# Reviewing a nanobody against a GIY-YIG nuclease family protein

An isoleucine on a β-strand, offering both its greasy side chain and its exposed backbone, marked the centre of the site. It belonged to the target, a GIY-YIG nuclease family protein from Chitinibacteraceae.

Target sequence, possibly a single domain: MQPWFVYILQCRDGSLYTGVAVDVAKRFAAHQAGKGAKYTRAHPPESIALTLPCINRSVAQKIEYAIKQLSVQQKRCWIAGDLTQLAGRFAQNEKGIWLEPSPCLVFEDIPIVVVSDQL

Starting nanobody: EVQLQESGGGLVQAGGSLRLSCAASGSISKYNSLGWYRQAPGKQREVVAVIFSNSFTAYVDSVKGRFTISRDNAKNTVYLQMNSLKPEDTAVYYCNVYLAGGGGRNEWGKGTLVTVSS

In silico complex, binder last:
Amino acid sequence: MQPWFVYILQCRDGSLYTGVAVDVAKRFAAHQAGKGAKYTRAHPPESIALTLPCINRSVAQKIEYAIKQLSVQQKRCWIAGDLTQLAGRFAQNEKGIWLEPSPCLVFEDIPIVVVSDQL
Amino acid sequence: EVQLQESGGGLVQAGGSLRLSCAASGSISKYNSLGWYRQAPGKQREVVAVIFSNSFTAYVDSVKGRFTISRDNAKNTVYLQMNSLKPEDTAVYYCNVYLAGGGGRNEWGKGTLVTVSS
């Protein structure tokens, strides 16, 4: 079974792009070549900021969808707070790979945590 | 506000090896990604290898099996072991780190030149 990744790209203009892939480096190169998405053609990607390993495509797409519902500020705050915020809807195995949602954890949306640290 | 300094570049014959180092001015344990990118003359900067906080790695296809990224959190250093070097690996190699906290920080080193001669 090949893991899927939710990945986040840092774009040159400071914006973030969220996607899913099995091979994040290859997907990054496609974005740079203008073959990735409309957004990244208008907002050239600069680096791969982070990934979340997922057990399969379905889990990765669910997490991607949840992240895409956030504003840029909420997205930065959420992923900065820590990755355990997904534990309210998703579980991880001992290797940190995100799994299908537990039926006992059907309560609500992925929590949004605002990190109020002074910069 | 971390500063990154690459070292280990130079001239090497095809088939040879080099190890690049990227020394950070502060702790690297908190960063979401640590990576190496390269830029050949007239080309766009491309990803080479990235290691993530969960220890998963990503490599561009052209370097898989030849290059290995690693980290030493105690020394605040990221490494790129480059084996079986080819002329097409000639580029300036840049260290990059990303920290999601504090509104997102994307920091780059100044680069180190690797030249692979045939």
């Amino acid at each position: 079974m090949q893991p899927w990744f939710v990945y986040i790209l840092q774009c040159r203009d400071g914006s973030l792009y969220t996607g899913v892939a099995v091979d994040v480096a290859k997907r990054f190169a496609a974005h740079q070549a203008g073959k990735g998405a409309k957004y990244t053609r208008a907002h050239p990607p600069e680096s791969i900021a982070l990934t979340l390993p997922c057990i399969n495509r379905s889990v990765a797409q669910k997490i991607e969808y949840a992240i895409k519902q956030l504003s840029v500020q909420q997205k930065r705050c959420w992923i900065a707070g820590d990755l355990t915020q997904l534990a309210g809807r998703f579980a991880q195995n001992e290797k940190g790979i995100w799994l299908e949602p537990s039926p006992c954890l059907v309560f609500e949306d992925i929590p949004i945590v605002v990190v109020s640290d002074q910069l | 506000e971390v500063q990154l300094q690459e070292s280990g570049g130079g001239l090497v014959q095809a088939g040879g090896s080099l190890r690049l180092s990227c020394a950070a001015s502060g702790s690297i344990s908190k960063y979401n990604s640590l990576g190496w990118y390269r830029q050949a003359p007239g080309k766009q900067r491309e990803v080479v290898a990235v290691i993530f906080s969960n220890s998963f790695t990503a490599y561009v296809d052209s370097v898989k099996g030849r290059f290995t990224i690693s980290r030493d959190n105690a020394k605040n250093t990221v490494y790129l072991q480059m084996n079986s070097l080819k002329p097409e690996d000639t580029a300036v190699y840049y260290c990059n780190v990303y920290l999601a906290g504090g509104g997102g920080r994307n920091e780059w080193g100044k680069g180190t030149l690797v030249t692979v001669s045939s």

All structures and changes in binding came from computation, not experiment. Numbering ran sequentially along each chain, without an antibody scheme.

That isoleucine was target Ile48, whose backbone was initially hydrogen-bonded by binder Ser33 and Tyr37. Of the binder's three loops, CDR1 lay against this strand, CDR2 covered target Phe5 and Pro53, and CDR3 reached target Gln10, Glu46 and Ile79. The framework met the helix carrying target Phe28.

Each step modified the best design so far, called the reference. Residues below are the binder's unless identified as the target's.

## 1. Ser33→Ala and Val50→Arg

Ser33 in CDR1 hydrogen-bonded to the backbone of target Ile48 and Ala49, while Val50 in CDR2 grazed that isoleucine. Of the two designs, the better predicted binder was the reference, by far. The variant could not be placed reliably on the target. Removing a hydroxyl while crowding a long, charged side chain against the strand may have disrupted the fit.

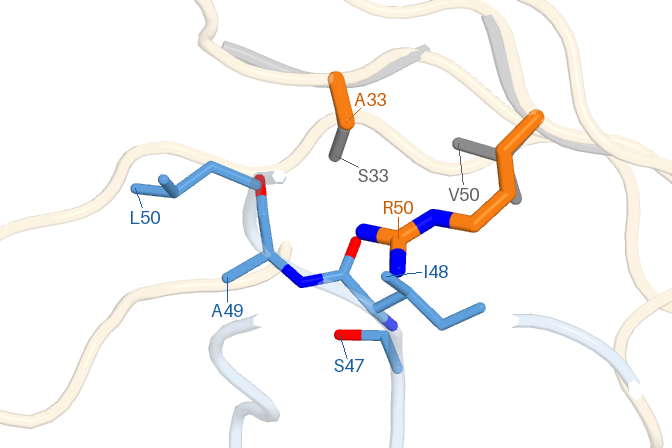
Val50→Arg and Ser33→Ala laid onto the earlier pose near target Ile48 and Ala49, with old side chains gray, new ones orange and target residues blue. Dashes in these pictures mark polar contacts in a single prediction; the text counts only contacts that most of the models share.

## 2. Gly102→Arg

Gly102 in CDR3 had no lasting contact with the target. The modelled interface after this replacement was plausibly as stable as before, and the reference stood. Arginine found no steady partner either, and neighbouring Gly103 lost its backbone hydrogen bond to target Arg76, apparently at little net cost.

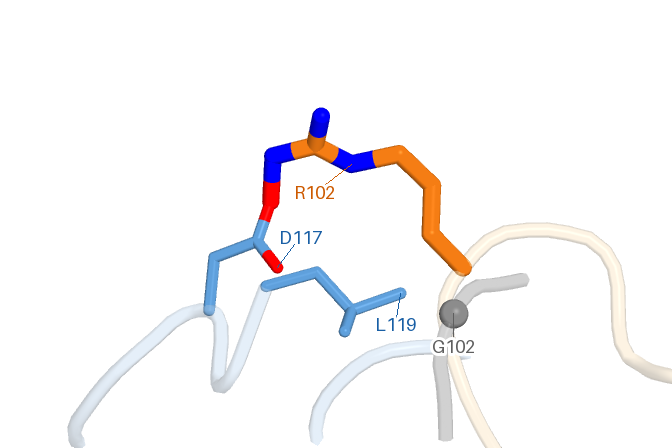
Gly102→Arg with target Asp117 and Leu119.

## 3. Gly102→Pro, Gly103→Ala and Asn106→Glu

In CDR3, Gly102 was unengaged, Gly103 bonded to target Arg76, and Asn106 touched target Gln10 while hydrogen-bonding to target Glu46 and Ser47. Adding these replacements was predicted to weaken binding. Pro102 met target Cys77, but Ala103 lost contact. Glu106 kept the bond to target Ser47 while bringing a negative charge close to target Glu46, a likely source of repulsion.

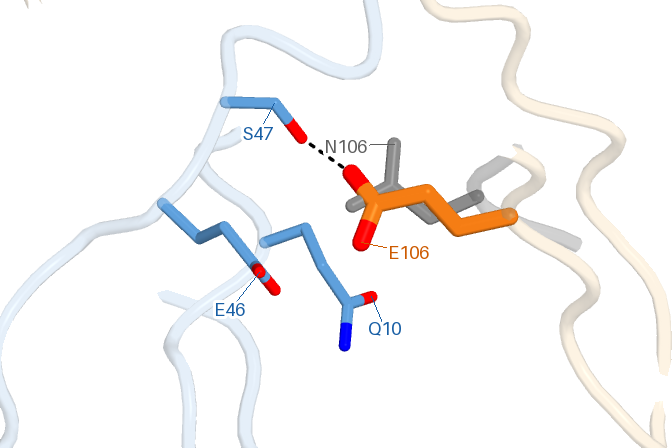
Asn106→Glu with target Gln10, Glu46 and Ser47.

## 4. Ser33→Ala and Gly102→Phe

Ser33 held the backbone of target Ile48 and Ala49, whereas Gly102 held nothing. Were the binder to take on both replacements, the expected result would be weaker binding. Ala33 only brushed the strand, and Phe102 found no stable resting place. The missing hydroxyl offered the simplest explanation, though it was not tested alone.

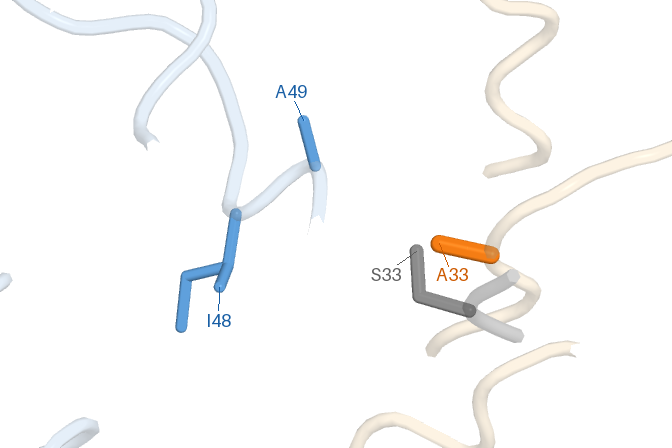
Ser33→Ala with target Ile48 and Ala49.

## 5. Asn54→His, Phe56→Gln and Ala100→Phe

In CDR2, Asn54 touched target Pro53 and Phe56 covered target Phe5, Pro53 and Ile97. Ala100 in CDR3 rested on target Ile79 and Ala80. Between reference and variant, the prediction favored the reference.

His54 gained a hydrogen bond to target Thr51, and Phe100 reached target Ile8, Leu16, Leu50 and Ile79. However, Gln56 retained only target Phe5, and both Gly103 and framework Trp108 lost their contacts. These losses probably outweighed the new packing.

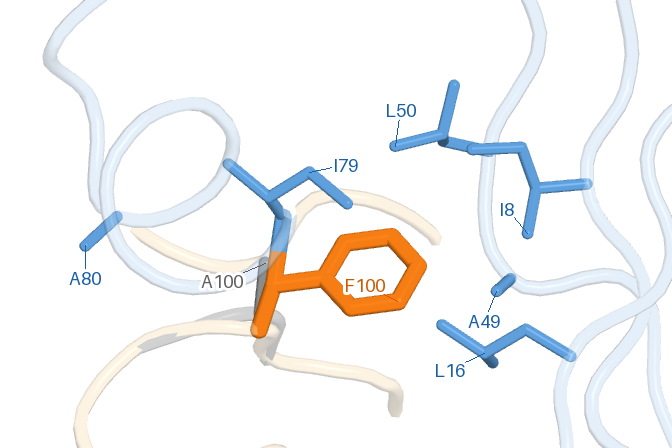
Ala100→Phe with target Ile8, Leu16, Leu50 and Ile79.

## 6. Phe56→Met and Gly102→His

Phe56 spanned target Phe5, Pro53 and Ile97, while Gly102 lacked a partner. The computed interface after these replacements was much less stable. Met56 touched only target Pro53, His102 stayed unengaged, and Asn32 came off target Leu50. A flexible chain seemed a poor substitute for a flat ring on this hydrophobic patch.

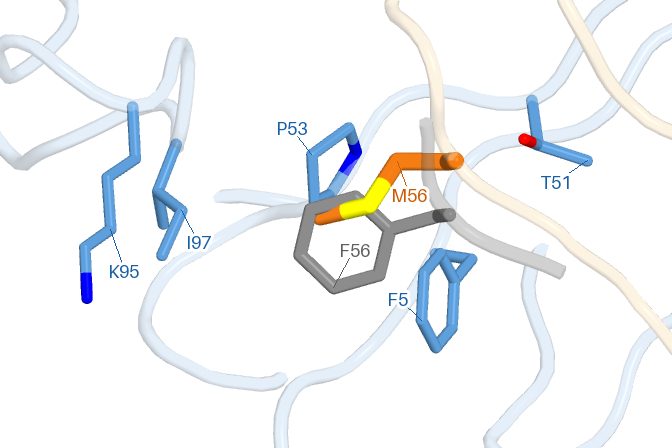
Phe56→Met with target Phe5, Pro53 and Ile97.

## 7. Tyr98→Asn

Tyr98 in CDR3 lay against target Gln10 and Ala49. Putting asparagine there was predicted to tighten binding, and the variant became the reference. Asn98 kept only the contact with target Ala49. Asn54 gained a hydrogen bond to target Thr51, while Trp108 lost one to target Glu46. The contacts did not clearly explain the gain, though the bulky ring may have fitted awkwardly in the loop as it then stood.

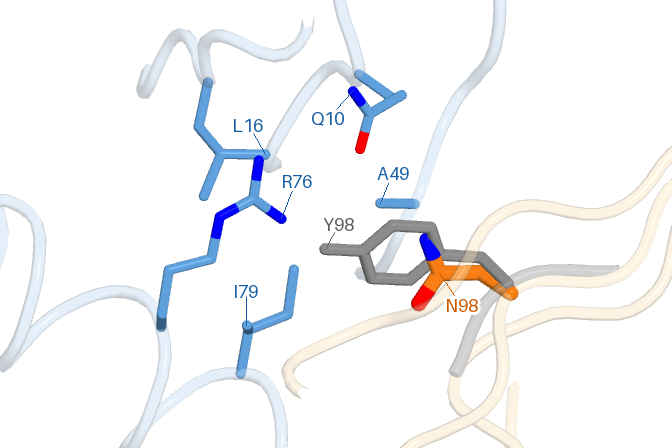
Tyr98→Asn with target Gln10, Ala49 and Ile79.

## 8. Phe52→Asp and Ala58→Asp

In CDR2, Phe52 pressed against target Ile48, Leu50 and Thr51, and Ala58 skimmed target Ala25. With both aspartates, the expected result was a large loss of binding. Asp52 made only glancing contacts. Asp58 hydrogen-bonded to the backbone of target Val24 and Ala25 but sat beside target Asp23. Lost aromatic packing and charge repulsion could both have contributed.

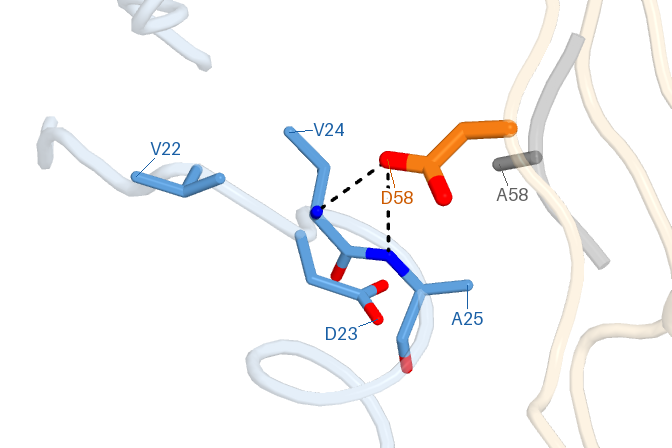
Ala58→Asp with target Asp23, Val24 and Ala25.

## 9. Asn106→Asp

Asn106 touched target Gln10 and hydrogen-bonded to target Glu46 and Ser47. Of the two designs, the reference was the better modelled binder. Aspartate kept the other contacts but lost the bond to target Glu46. Although similar in shape to asparagine, it lacks the amide's hydrogen-bond donor and carries a negative charge, which probably turned an attraction into a repulsion.

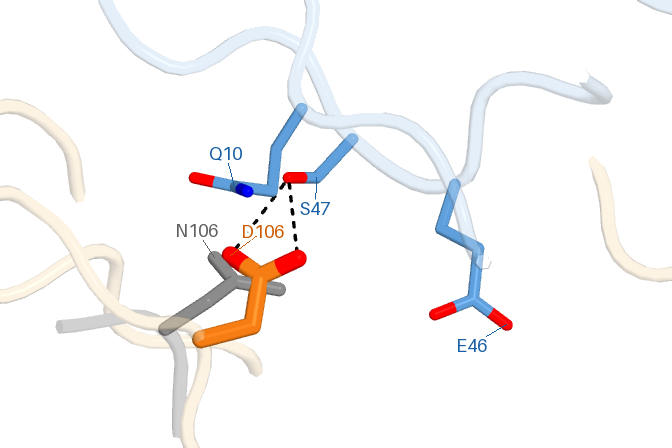
Asn106→Asp with target Gln10, Glu46 and Ser47.

## 10. Lys30→Arg and Ala58→Ser

Lys30 in CDR1 had no steady partner, and Ala58 scarcely reached target Ala25. The predicted interface after these replacements was more stable, and both were carried forward.

Arg30 hydrogen-bonded to the backbone of target Ala80. Ser58 bonded to target Asp23 and the backbone of target Ala25, suggesting that a small, neutral hydroxyl suited the start of this helix. Asn32 also took over from Ser33 in bonding to the backbone of target Ala49. Either replacement could have supplied the gain.

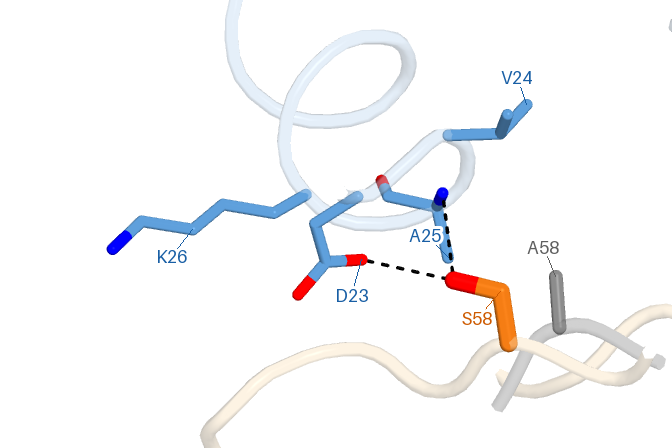
Ala58→Ser with target Asp23, Val24, Ala25 and Lys26.

## 11. Asn98→Tyr

Asn98 rested on target Ala49. Restoring tyrosine was predicted to make binding far weaker. The ring hydrogen-bonded to target Gln10 and packed against target Ala49 and Ile79, but Arg30 and Asn32 lost their bonds to the target backbone. In this version of CDR3, accommodating tyrosine apparently came at the expense of CDR1.

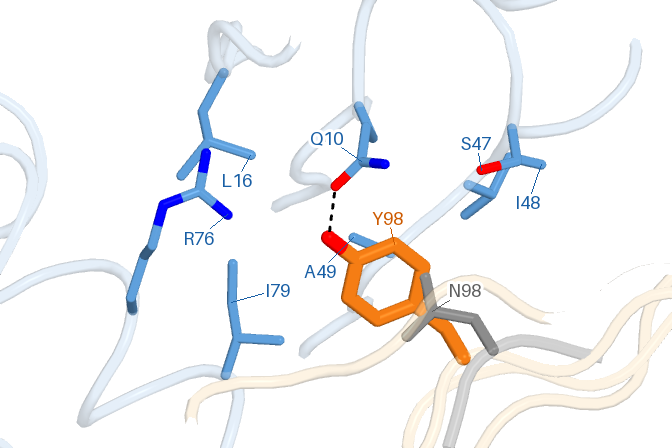
Asn98→Tyr with target Gln10, Ala49 and Ile79.

## 12. Ser53→Ile and Arg105→Leu

Ser53 in CDR2 hydrogen-bonded to target Thr51 through both backbone and side chain, while Arg105 in CDR3 had no regular contact. Were the binder to adopt this pair, the computed result would be a severe loss of binding. Neither new residue engaged the target, and Arg30 and Asn32 lost backbone bonds. Dismantling the serine's polar network was a likely cause, although the two effects were not separated.

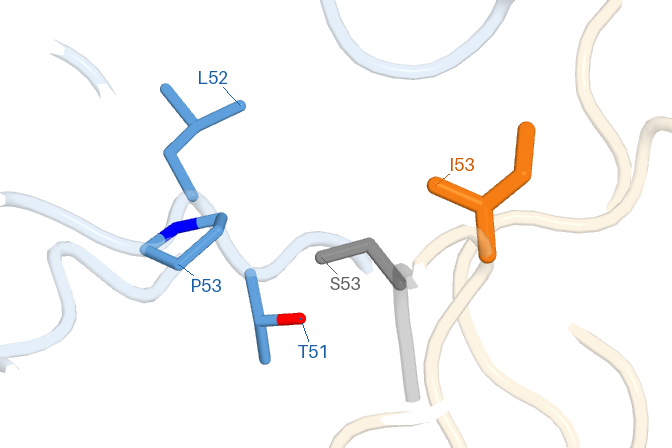
Ser53→Ile with target Thr51, Leu52 and Pro53.

## 13. Arg105→Leu and Asn106→Asp

Arg105 was unengaged, while Asn106 bonded to target Glu46 and Ser47. The better predicted binder of the two was the reference. Leu105 settled against target Arg12 and Asp13, but Asp106 made no lasting contact. The leucine's packing seemingly could not make up for the lost hydrogen bonds.

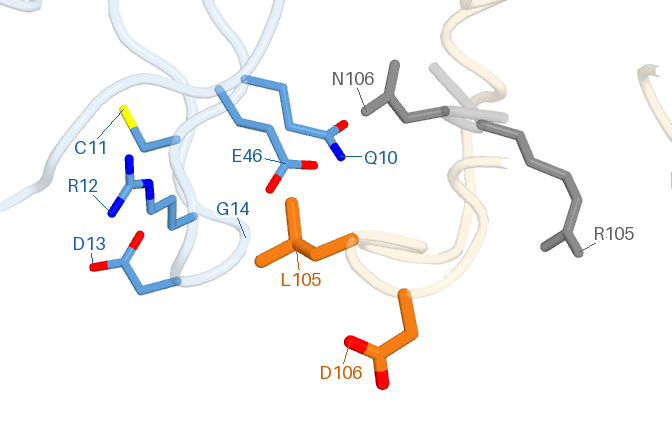
Arg105→Leu and Asn106→Asp near target Arg12, Asp13 and Glu46, with the old binder laid onto the new pose.

## 14. Arg105→Leu

Arg105, which had no steady target partner, was replaced alone. The modelled interface afterwards was less stable. Leu105 merely brushed target Gln10, and Asn32 traded bonds to the backbone of target Ala49 and Ile79 for one to target Thr51. Local contacts did not explain the loss, so arginine may have mattered indirectly, through charge or loop shape.

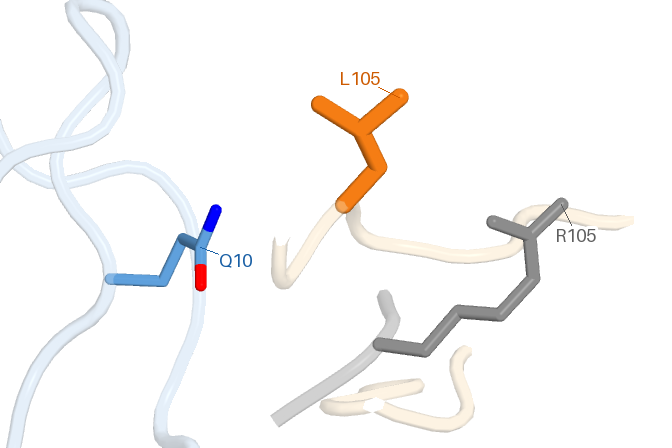
Arg105→Leu near target Gln10, with the old binder laid onto the new pose.

## 15. Ser58→Tyr

Ser58 bridged target Asp23 and the backbone of target Ala25. Introducing tyrosine was expected to weaken binding greatly. Tyr58 packed against target Phe5, Val24 and Ala25 and made backbone hydrogen bonds, but the bond to target Asp23 disappeared. The binder shifted and lost CDR1 hydrogen bonds, suggesting that the ring was too large for the original seating.

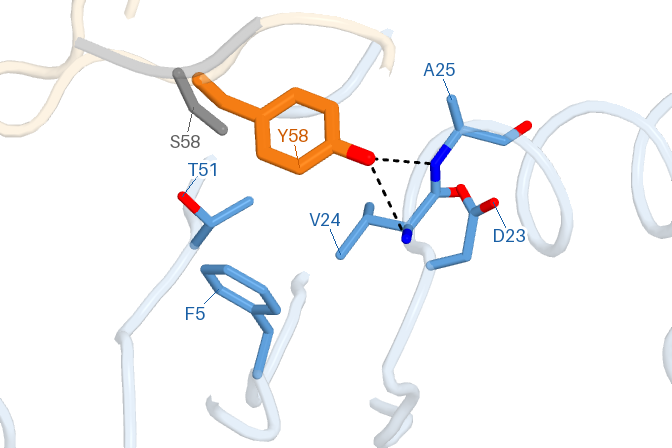
Ser58→Tyr near target Phe5, Asp23, Val24 and Ala25, with the old binder laid onto the new pose.

## 16. Asn98→Tyr, Leu99→Arg and Ala100→Ser

Along CDR3, Asn98 touched target Ala49, Leu99 had no stable contact, and Ala100 touched target Ala80. Taking on all three gave a predicted improvement in binding, and the variant became the reference.

Tyr98 hydrogen-bonded to target Gln10 and Arg76 and packed against target Ile48, Ala49 and Ile79. Arg99 found no partner, and Ser100 stayed on target Ala80. Arg30 lost its bond, but Asn32 kept hold of target Ala49, unlike in step 11. Since tyrosine alone had been costly, its new neighbours probably helped the loop accommodate it.

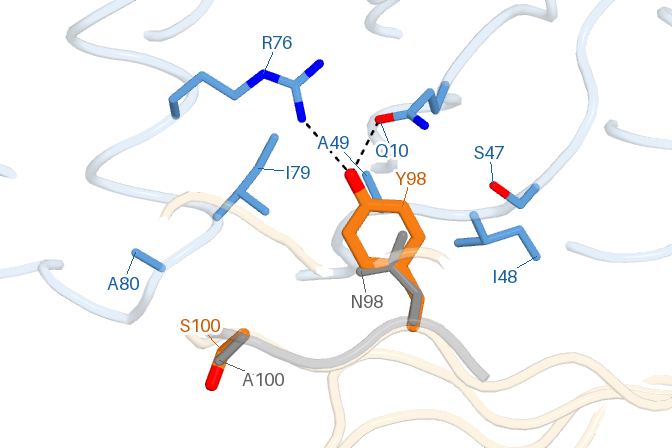
Asn98→Tyr and Ala100→Ser with target Gln10, Arg76, Ile79 and Ala80.

## 17. Phe52→Ile, Phe56→Tyr and Tyr98→Ile

Phe52 now lay on target Phe5, Val24 and Thr51, and Phe56 on target Pro3, Phe5 and Pro53. Tyr98 linked target Gln10 and Arg76. Of the two designs, the reference was computed to bind better.

Ile52 exchanged target Val24 for Pro53, and Tyr56 added target Ile97. Ile98 still touched target Ala49 and Ile79 but could not reproduce the tyrosine's hydrogen bonds, which may have accounted for part of the loss.

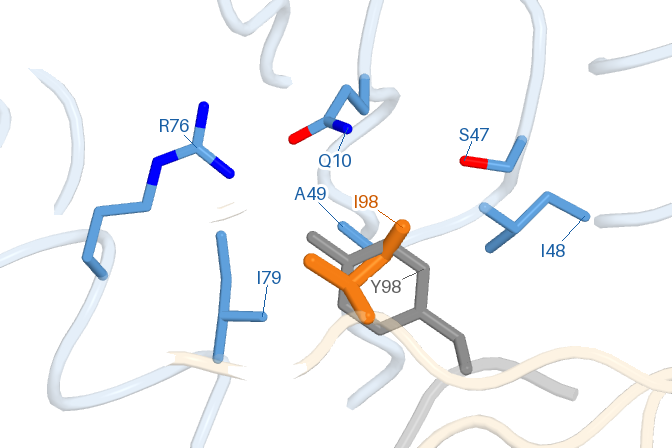
Tyr98→Ile with target Gln10, Ala49, Arg76 and Ile79.

## 18. Phe52→Tyr, Ser58→Gly and Ser100→Tyr

Phe52 covered target Phe5, Val24 and Thr51, Ser58 bonded to target Asp23 and Ala25, and Ser100 met target Ala80. The predicted interface after these replacements was far less stable. Tyr52 kept the packing and added a bond to the backbone of target Ala25, but Gly58 and Tyr100 made only faint contact. Losing the Ser58 hydroxyl and adding bulk at position 100 were both plausible causes.

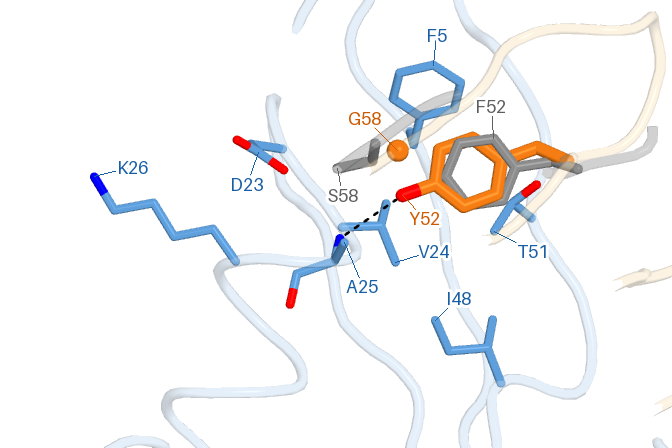
Phe52→Tyr and Ser58→Gly with target Phe5, Asp23, Ala25 and Thr51.

## 19. Ser58→Lys

Ser58 sat against target Ala25, bonding to its backbone and to target Asp23. Placing lysine there was predicted to make binding much weaker. No dependable pose emerged, so its contacts were unknown. Although a positive charge might seem to suit the nearby aspartate, lysine was probably too long for the space.

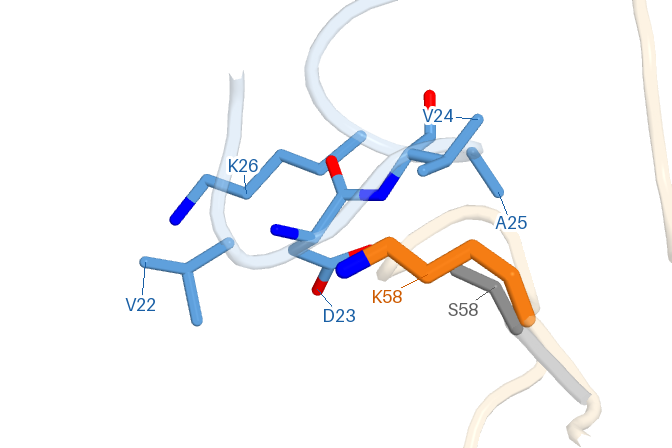
Ser58→Lys laid onto the earlier pose near target Asp23, Ala25 and Lys26.

## The resulting design and the target's preferences

The best design came from step 16 and was predicted to bind far better than the start, with a confidently modelled interface. It carried Lys30→Arg, Ala58→Ser, Leu99→Arg and Ala100→Ser, with position 98 back at its original tyrosine.

Final sequence: EVQLQESGGGLVQAGGSLRLSCAASGSISRYNSLGWYRQAPGKQREVVAVIFSNSFTSYVDSVKGRFTISRDNAKNTVYLQMNSLKPEDTAVYYCNVYRSGGGGRNEWGKGTLVTVSS

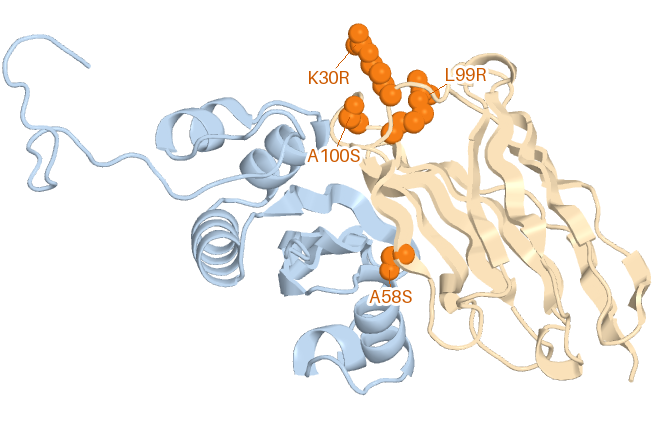
The final complex, with the target pale blue, the binder pale orange and side chains that differ from the start as orange spheres.

The predictions favored small, neutral hydrogen-bonding residues along the target's exposed strand, namely Asn32, Ser33 and Ser53. Similar chemistry suited its acidic spots, with Ser58 facing target Asp23 and Asn106 facing target Glu46. Aromatic rings at positions 52 and 56 appeared best for the hydrophobic patch around target Phe5, although that evidence came only from combined replacements. Tyr98 was favored alongside Arg99 and Ser100, whereas asparagine did better with the original neighbours. The framework contacts with target Phe28 and Gln32 were present in both the starting and final designs, but their importance went untested.

The predictions argued against acids at positions 58 and 106, long or bulky residues at 58, and leucine in place of Arg105. Designs with large rings at position 100 also fared poorly, and no variant at 102 helped. Extra local contacts seldom improved predicted binding when they came at the cost of existing hydrogen bonds.